The target is a bacterial cupin domain-containing protein, and the sequence used here may be a single domain of it. The binding site lies mostly on β-strands, where hydrophobic and aromatic side chains sit among charged ones, and extends onto neighbouring loops.

Target sequence: SDGIEMKYLWDAETFLLRCQPGAIIPPHGHDLTEHLIVVSGDLLIDDMAFAVGDYHTMPPGTRHDNARTRGGCILFVQSRA

Starting design, a helical minibinder of 79 residues: MEESEEEIRAKARALLSADDEDFDDLDELIRGNIRVLVYILKKALKRMKKNGASEQHIKFLEDFIDVLEEQVEEEEEEQ

This is the structural model for those sequences.
Amino acid sequence: SDGIEMKYLWDAETFLLRCQPGAIIPPHGHDLTEHLIVVSGDLLIDDMAFAVGDYHTMPPGTRHDNARTRGGCILFVQSRA
Amino acid sequence: MEESEEEIRAKARALLSADDEDFDDLDELIRGNIRVLVYILKKALKRMKKNGASEQHIKFLEDFIDVLEEQVEEEEEEQ
């Protein structure tokens, strides 16, 4: 996606995202629980704001249509059962 | 083999202070330091409980921390 770079860590379900200022993280659905940590910057999901060190989780079968960053961010993401 | 709590805290600060230029080095930091992630998540858990996060979100985070702690223990047993 424009302004989003991914690096896989120890498996295909664990990765870092680097998002440029103003990037919109595409909506997606998933069958696994998604665990997210804001490593750097800011993240807005719907009306919720997350700062450095914050954790967010998405249960299976859910999606966010409205995830973006204002100033850019680095995110750690892991999906698991 | 075991890092001190002070070393883990220092690495957590470094990780959370990373900027765009550090991105290429972050994978190595995280791969070698799952305890750093556990530390960060435990601090986030405390904030979530204080701020009234739902019991379900707290449960998901607690389970995630348990999984990561098990991964740390398995790696230490293999060394």
């Amino acid at each position: 996606s424009d302004g989003i770079e991914m690096k896989y860590l120890w498996d295909a379900e664990t990765f870092l995202l680097r998002c440029q200022p103003g990037a919109i993280i595409p909506p997606h659905g998933h069958d696994l629980t998604e665990h997210l940590i804001v490593v750097s910057g800011d993240l807005l999901i719907d009306d919720m704001a997350f700062a450095v060190g914050d954790y967010h989780t998405m249960p299976p079968g859910t999606r966010h249509d409205n995830a973006r960053t204002r100033g850019g961010c680095i995110l750690f993401v892991q999906s698991r059962a | 083999m075991e890092e001190s709590e002070e070393e883990i805290r220092a690495k957590a600060r470094a990780l959370l202070s990373a900027d765009d230029e550090d991105f290429d080095d972050l994978d190595e930091l995280i791969r070698g330091n799952i305890r750093v992630l556990v530390y960060i998540l435990k601090k986030a858990l405390k904030r979530m409980k204080k701020n009234g996060a739902s019991e379900q979100h707290i449960k998901f985070l607690e389970d995630f921390i348990d999984v990561l702690e098990e991964q740390v223990e398995e790696e230490e047993e293999e060394q």

All structures and outcomes are computed rather than measured, with each effect on binding judged from the interface of a predicted complex. Each design is built on the best one so far, called the reference, and compared with it. Residues belong to the binder unless marked as the target's.

## Design 1

The edits are p.Asp27Ala in helix 2, and p.Leu61Ala and p.Phe64Leu in helix 4. Asp27 forms a salt bridge with target Lys7, Leu61 rests on target Tyr55, and Phe64 covers target His35, Gln78 and Arg80.

The design is predicted to bind better and becomes the reference. Ala61 adds a backbone hydrogen bond to target Tyr55, Leu64 lies against target His35 and Tyr55, and Leu68 and Gln71 reach target Trp10. Smaller side chains may let helix 4 settle closer.

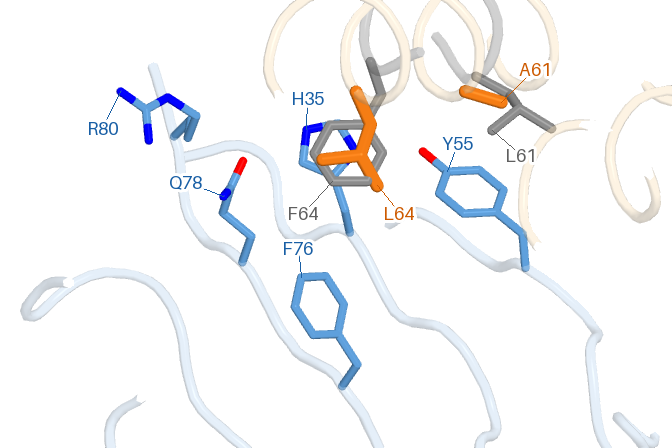
p.Phe64Leu and p.Leu61Ala, with old side chains gray, new ones orange, and target residues including His35 and Tyr55 blue. Only one of the repeated predictions is pictured each time, with dashes for its possible hydrogen bonds; the discussion ignores those that don't recur across predictions.

## Design 2

This design combines p.Ala18Thr, p.Arg31Ile and p.His57Asn. Loop residue Ala18 grazes target Ser40, Arg31 in helix 2 hydrogen-bonds to the backbone of target Tyr8 and Leu9, and His57 in helix 4 touches target Thr57.

Predicted affinity is about unchanged, and the reference stays. Ile31 loses the hydrogen bonds but still touches target Leu9, while Thr18 and Asn57 keep the old contacts. The bonds from Arg31 appear dispensable here.

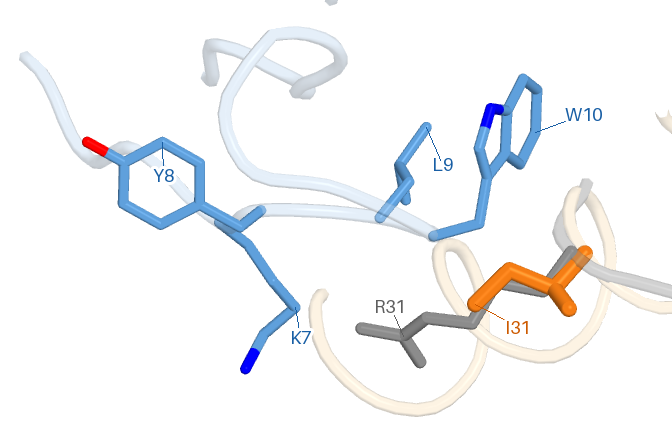
p.Arg31Ile beside target Tyr8 and Leu9.

## Design 3

Here p.Asp20Val changes a loop residue without a stable partner. In helix 3, p.Ile34Lys alters a contact with target Trp10, and p.Leu41Ala shortens a side chain lying on target Ile37 and Tyr55.

Predicted affinity increases, and all three edits carry forward. Val20 remains free, Lys34 keeps the tryptophan contact, and Ala41 only brushes target Ile37. Leu64 now reaches target Ile37 and Gln78, perhaps using room that Leu41 vacates.

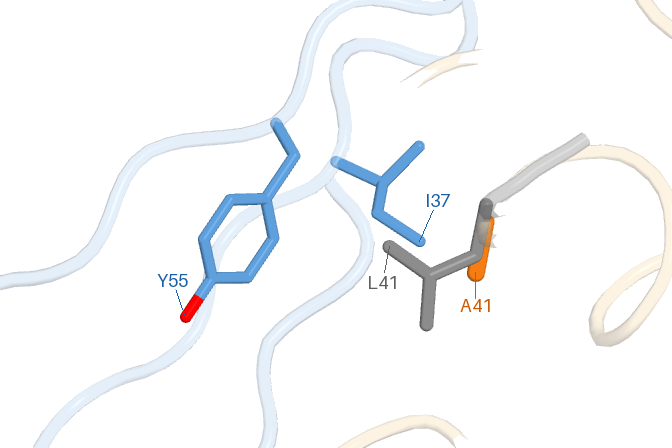
p.Leu41Ala with target Ile37 and Tyr55.

## Design 4

Helix 3 receives p.Lys34Tyr, p.Ile40Gln and p.Ala44Tyr. Lys34 leans on target Trp10, Ile40 skims target Ile37 and Gly53, and Ala44 lightly touches target Gly53, Asp54 and Tyr55.

The design comes out far behind in the prediction. It has no reliable placement on the target, so its contacts cannot be read. A tyrosine may be too large for the space around position 44.

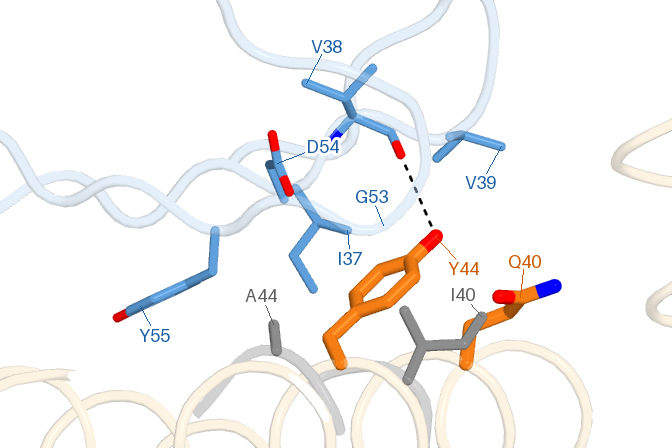
p.Ala44Tyr and p.Ile40Gln near target Ile37, Gly53 and Tyr55.

## Design 5

The edits are p.Phe23Tyr and p.Leu64Thr. Phe23 in helix 2 nestles among target Glu5, Lys7, Leu16, Leu17 and Arg18, while Leu64 meets target His35, Ile37, Tyr55 and Gln78.

This is a much poorer predicted binder, with no dependable bound arrangement. Each edit puts a hydroxyl into a well-packed position, where burying it without a partner could be costly.

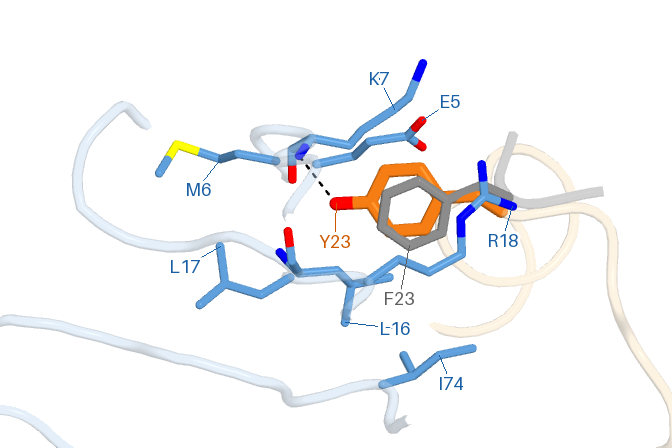
p.Phe23Tyr among target Lys7, Leu16 and Arg18.

## Design 6

This design carries p.Leu16Thr, p.Phe23Lys and p.Leu37Lys. Leu16 in helix 1 contacts target Val39, Val52 and Gly53, Phe23 occupies the patch around target Leu16, and Leu37 in helix 3 meets target Phe76.

Predicted affinity decreases sharply, and the binder's position is uncertain. Polar or charged replacements at three hydrophobic contacts probably remove much of the drive to associate.

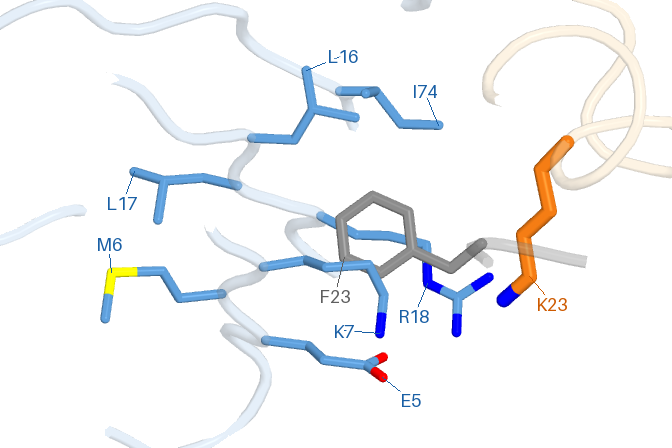
p.Phe23Lys, laid onto the reference pose, near target Lys7, Leu16 and Arg18.

## Design 7

The edits are p.Leu16Ser, p.Leu64Val and p.Val67His. Leu16 covers target Val39 and Val52. In helix 4, Leu64 spans target His35, Ile37, Tyr55 and Gln78, and Val67 touches target Arg80.

The set is predicted to weaken binding greatly. Ser16 makes a backbone hydrogen bond with target Ser40 and His67 bonds to target Arg80, but Ser16 loses the leucine's packing and Val64 keeps only target His35 and Tyr55. The new bonds seem not to repay the lost hydrophobic contact.

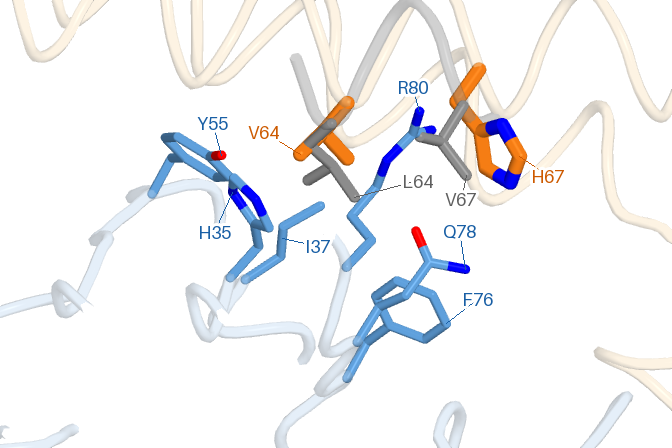
p.Leu64Val and p.Val67His with target His35, Tyr55 and Arg80.

## Design 8

Here p.Phe23Ala joins p.Val67Ile and p.Gln71Asp. Phe23 fills the patch around target Leu16, Val67 meets target Arg80, and Gln71 in helix 4 hydrogen-bonds to target Trp10, Asp11 and Gln78.

The design is predicted to bind far worse. Ala23 reaches only target Lys7 and Arg18, while Ile67 adds target Gln78. Asp71 pairs with target Arg80 but sits near the like charge of target Asp11. Both the missing ring and that repulsion may contribute.

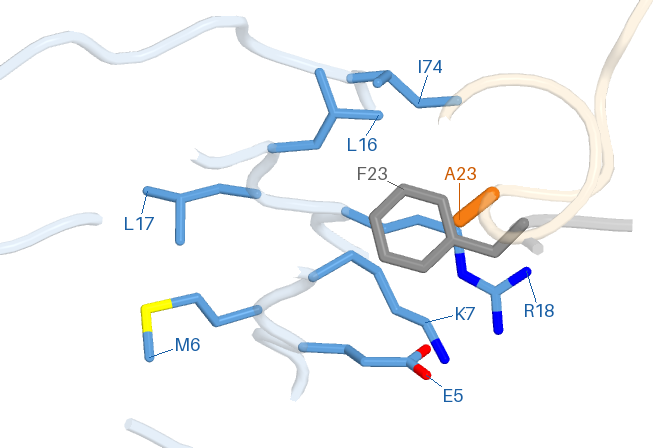
p.Phe23Ala facing target Lys7, Leu16 and Arg18.

## Design 9

The edits are p.Arg31Glu, p.Leu37Phe and p.Gln71Leu. Arg31 bonds to the backbone of target Tyr8 and Leu9, Leu37 touches target Phe76, and Gln71 links target Trp10, Asp11 and Gln78.

Predicted affinity decreases. Phe37 spreads onto target Ile37 and Val39, and Glu31 bonds to the backbone of target Trp10. However, Leu71 makes none of the glutamine's hydrogen bonds and Leu64 leaves target Ile37, losses that may outweigh the gains.

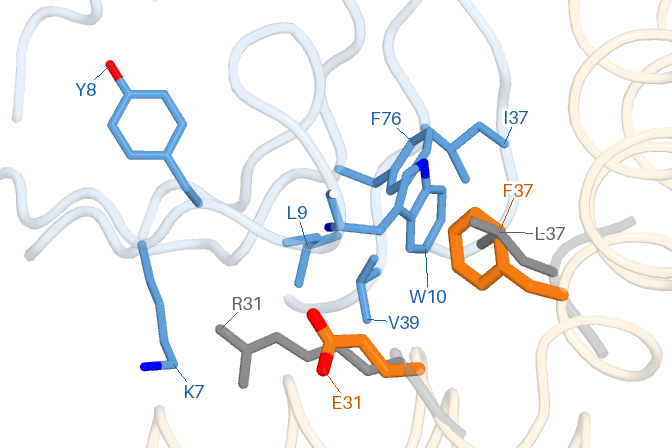
p.Arg31Glu and p.Leu37Phe near target Leu9, Trp10 and Phe76.

## Design 10

This design combines p.Lys34Glu, p.His57Tyr and p.Phe60Arg. Lys34 contacts target Trp10, His57 now grazes target Tyr55 and Thr57, and Phe60 in helix 4 lies over target Thr33, Thr57 and Pro59.

It is a poorer predicted binder. The edited positions do not explain this, since Glu34 and Tyr57 gain hydrogen bonds and Arg60 keeps the old partners. The cost may lie with Gln71, which loses its bonds to target Trp10 and Gln78.

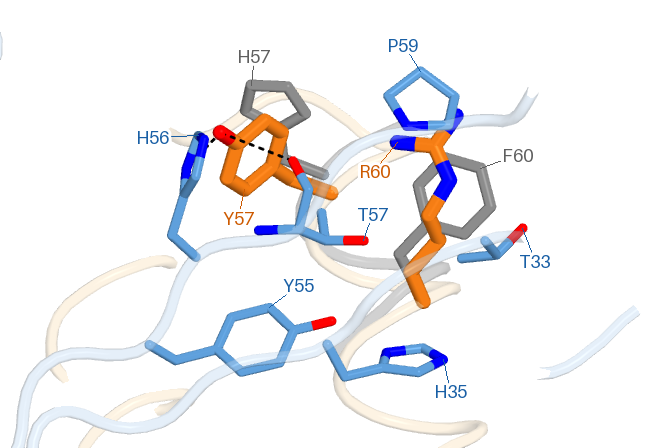
p.Phe60Arg and p.His57Tyr beside target His56, Thr57 and Pro59.

## Design 11

The edits are p.Leu16Trp and p.Ala44Ser. Leu16 sits on target Val39, Val52 and Gly53, and Ala44 skims target Gly53 through Tyr55.

The pair comes out far behind in the prediction. Trp16 misses target Val39, and Ser44 bonds to the backbone of target Gly53 while Arg47 loses its own bond there. Added bulk may shift the binder, as Phe60 also loses contacts.

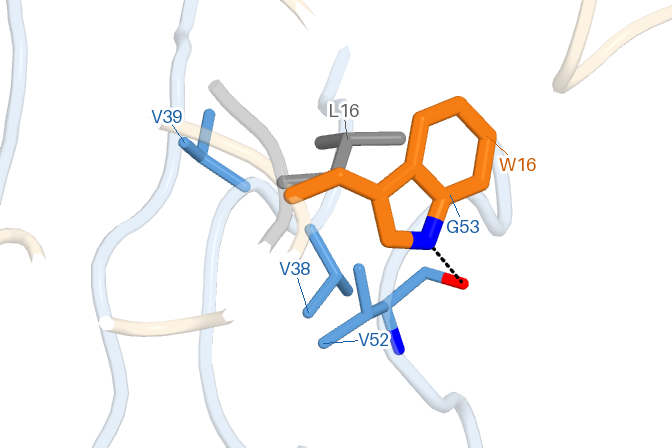
p.Leu16Trp with target Val39, Val52 and Gly53.

## Design 12

Here p.Leu37Ile accompanies p.Phe60Gly. Leu37 meets target Phe76, while Phe60 covers target Thr33, Thr57 and Pro59 and bonds through its backbone to target Tyr55.

The design is a better predicted binder and becomes the reference. Ile37 retains target Phe76. Gly60 gives up the ring's packing but makes backbone hydrogen bonds with both target His35 and Tyr55, and His57 gains a bond to target His56. Removing the ring plausibly lets helix 4 approach more closely, though neither edit is tested alone.

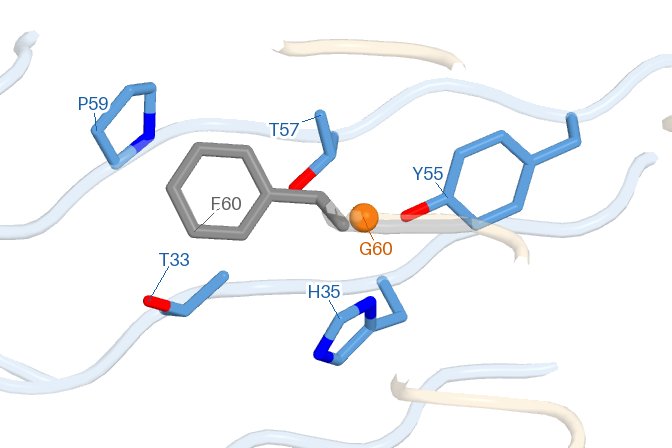
p.Phe60Gly near target His35, Tyr55 and Thr57.

## Design 13

The edits are p.Glu21Arg, p.Ile37Leu and p.Ala44Ile. Loop residue Glu21 brushes target Arg18, Ile37 contacts target Phe76, and Ala44 just reaches target Gly53 and Tyr55.

Together they are predicted to weaken binding. Arg21 and Leu37 keep the same partners, while Ile44 presses on target Ile37 and Gly53. Leu16 loses target Val39, suggesting that filling the space at position 44 disturbs nearby packing.

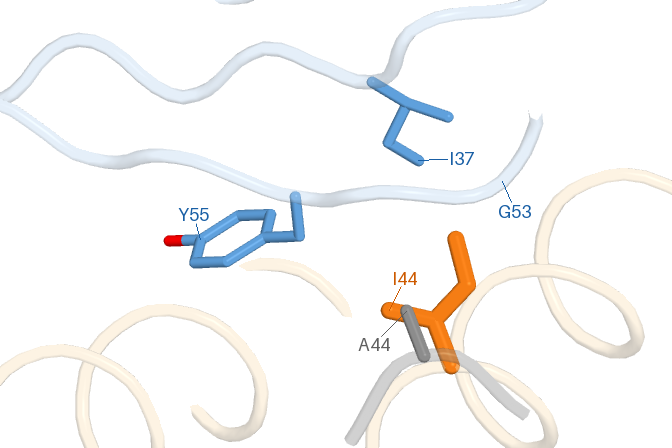
p.Ala44Ile facing target Ile37, Gly53 and Tyr55.

## Design 14

This design carries p.Ile40Val, p.Ala44Met and p.His57Gly. Ile40 and Ala44 both graze target Gly53, while His57 bonds to target His56 and touches target Thr57.

Predicted affinity decreases steeply. Val40 stays peripheral and Met44 reaches target Ile37 and Tyr55, but Gly57 loses the histidine's contacts and Gly60 its bond to target His35. Helix 4 may be less well seated.

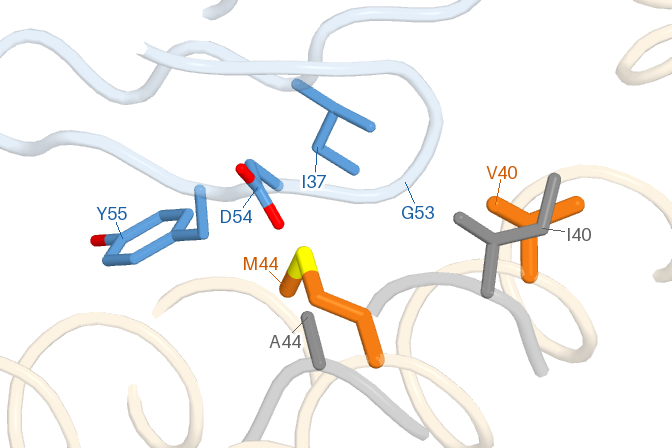
p.Ala44Met and p.Ile40Val with target Ile37 and Tyr55.

## Design 15

The edits are p.Leu15Tyr, p.Ile37Ala and p.Gln71Asn. Leu15 in helix 1 rests on target Val39, Ile37 meets target Phe76, and Gln71 bonds to target Trp10, Asp11 and Gln78.

The design is predicted to bind much worse. Ala37 touches target Trp10 and Phe76, but Tyr15 finds no lasting partner and Asn71 bonds only to target Trp10. Asparagine may be too short to span this polar site, and helix 1 also loses packing.

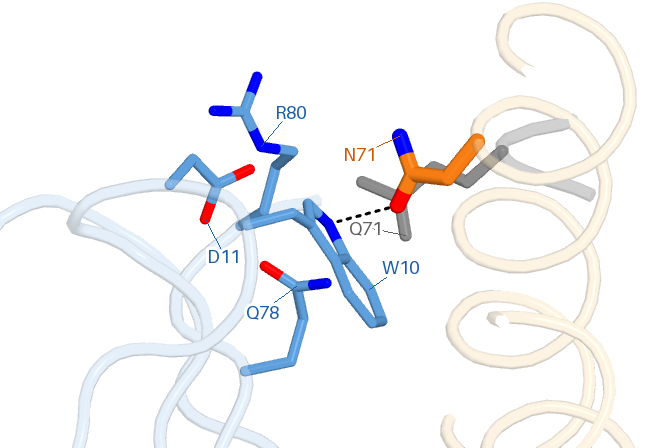
p.Gln71Asn among target Trp10, Asp11 and Gln78.

## Design 16

Here the edits are p.Ala27Arg, p.Met48Arg and p.Val67Ala. Ala27 touches target Lys7, Met48 in helix 3 lies against target Tyr55, and Val67 meets target Arg80.

The result is a far poorer predicted binder. Arg27 bonds to the backbone of target Tyr8 and Ala67 keeps its partner, but Arg48 only skims target Phe50 and Tyr55. Lost methionine packing and a positive charge beside target Lys7 are both plausible costs.

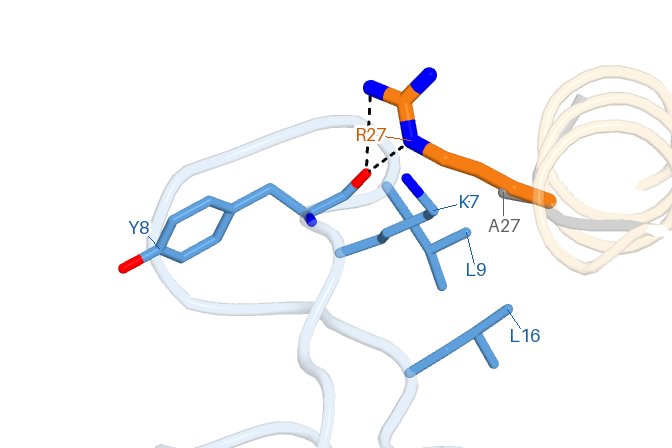
p.Ala27Arg beside target Lys7 and Tyr8.

## Design 17

This design pairs p.Leu16Tyr with p.Arg31Phe. Leu16 contacts target Val39 and Val52, and Arg31 bonds to the backbone of target Tyr8 and Leu9.

It comes out behind in the prediction. Phe31 lies on target Leu9 and Trp10 without those bonds. Tyr16 misses target Val39, as tryptophan does in design 11, so leucine's branched shape may suit the two valines better than a ring.

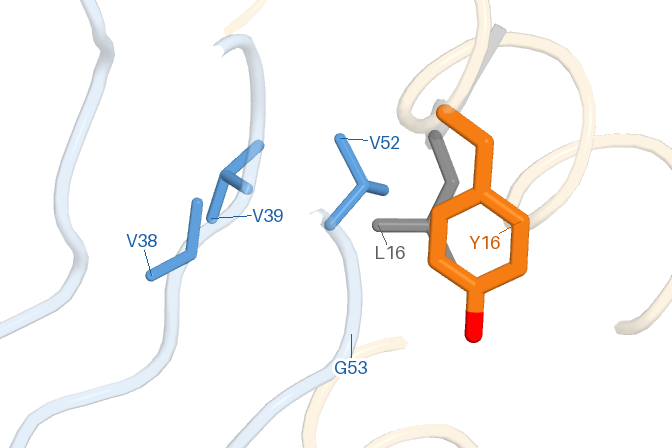
p.Leu16Tyr near target Val39 and Val52.

## Design 18

Helix 4 receives p.Ala61Arg, p.Leu64Tyr and p.Gln71Val. Ala61 and Leu64 both touch target Tyr55, with Leu64 also on target His35, Ile37 and Gln78. Gln71 links target Trp10, Asp11 and Gln78.

Predicted affinity decreases greatly. Arg61 bonds to the backbone of target Tyr55 and Tyr64 to target Gln78, but Val71 merely touches target Arg80. Met48 and His57 also lose contacts, suggesting that the larger side chains push the binder outward.

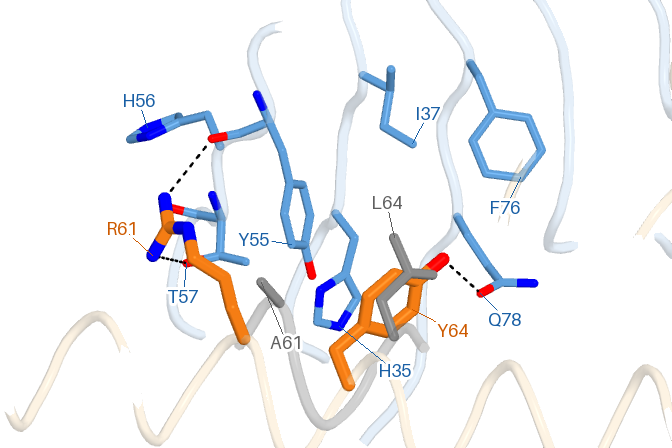
p.Leu64Tyr and p.Ala61Arg with target His35, Tyr55 and Gln78.

## Design 19

The edits are p.Lys34Glu and p.Arg47His, both in helix 3. Lys34 leans on target Trp10, and Arg47 bonds to the backbone of target Gly53 and forms a salt bridge with target Asp54.

The design is predicted to bind worse. Glu34 stays on target Trp10, but His47, shorter and mostly uncharged, holds no stable contact. Gln71 also loses its bond to target Trp10, as in design 10, so either edit could be responsible.

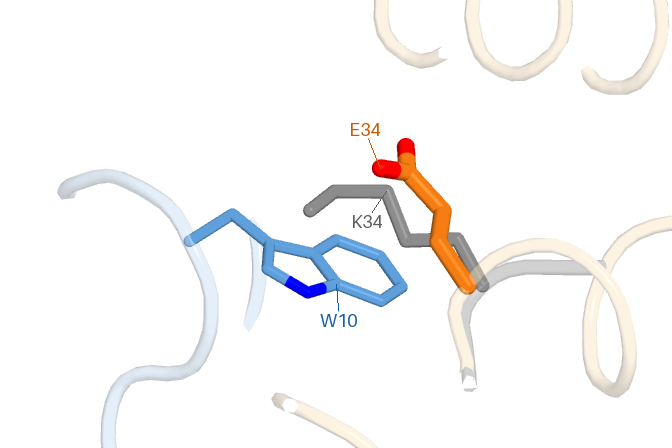
p.Lys34Glu beside target Trp10.

## What the predictions favor

Design 12 is the best overall and is predicted to bind far better than the start, with a confidently modelled interface. It carries p.Asp20Val, p.Asp27Ala, p.Ile34Lys, p.Leu37Ile, p.Leu41Ala, p.Phe60Gly, p.Leu61Ala and p.Phe64Leu.

Final sequence: MEESEEEIRAKARALLSADVEDFDDLAELIRGNKRVIVYIAKKALKRMKKNGASEQHIKGAEDLIDVLEEQVEEEEEEQ

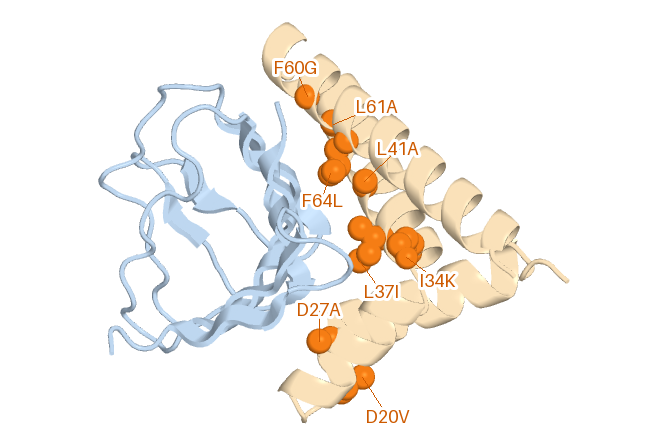
The final complex, with the target pale blue, the binder pale orange and side chains that differ from the start as orange spheres.

Because edits always come in groups, preferences at single positions are inferences. The predictions favor well-fitted hydrophobic side chains: Leu15 and Leu16 at target Val39, Phe23 around target Leu16 and Ile74, isoleucine or leucine at position 37 on target Phe76, and Met48 and Leu64 at target Tyr55.

They also favor small residues at positions 41, 44, 60 and 61, which seem to let helices 3 and 4 lie close to the strands. Long polar side chains complete the interface, with Arg47 reaching target Gly53 and Asp54, and Gln71 linking target Trp10, Asp11 and Gln78.

The predictions disfavor polar replacements at the hydrophobic contacts, aromatic rings at positions 15 and 16, added bulk at 44, 61 and 64, and shorter side chains at 47 and 71.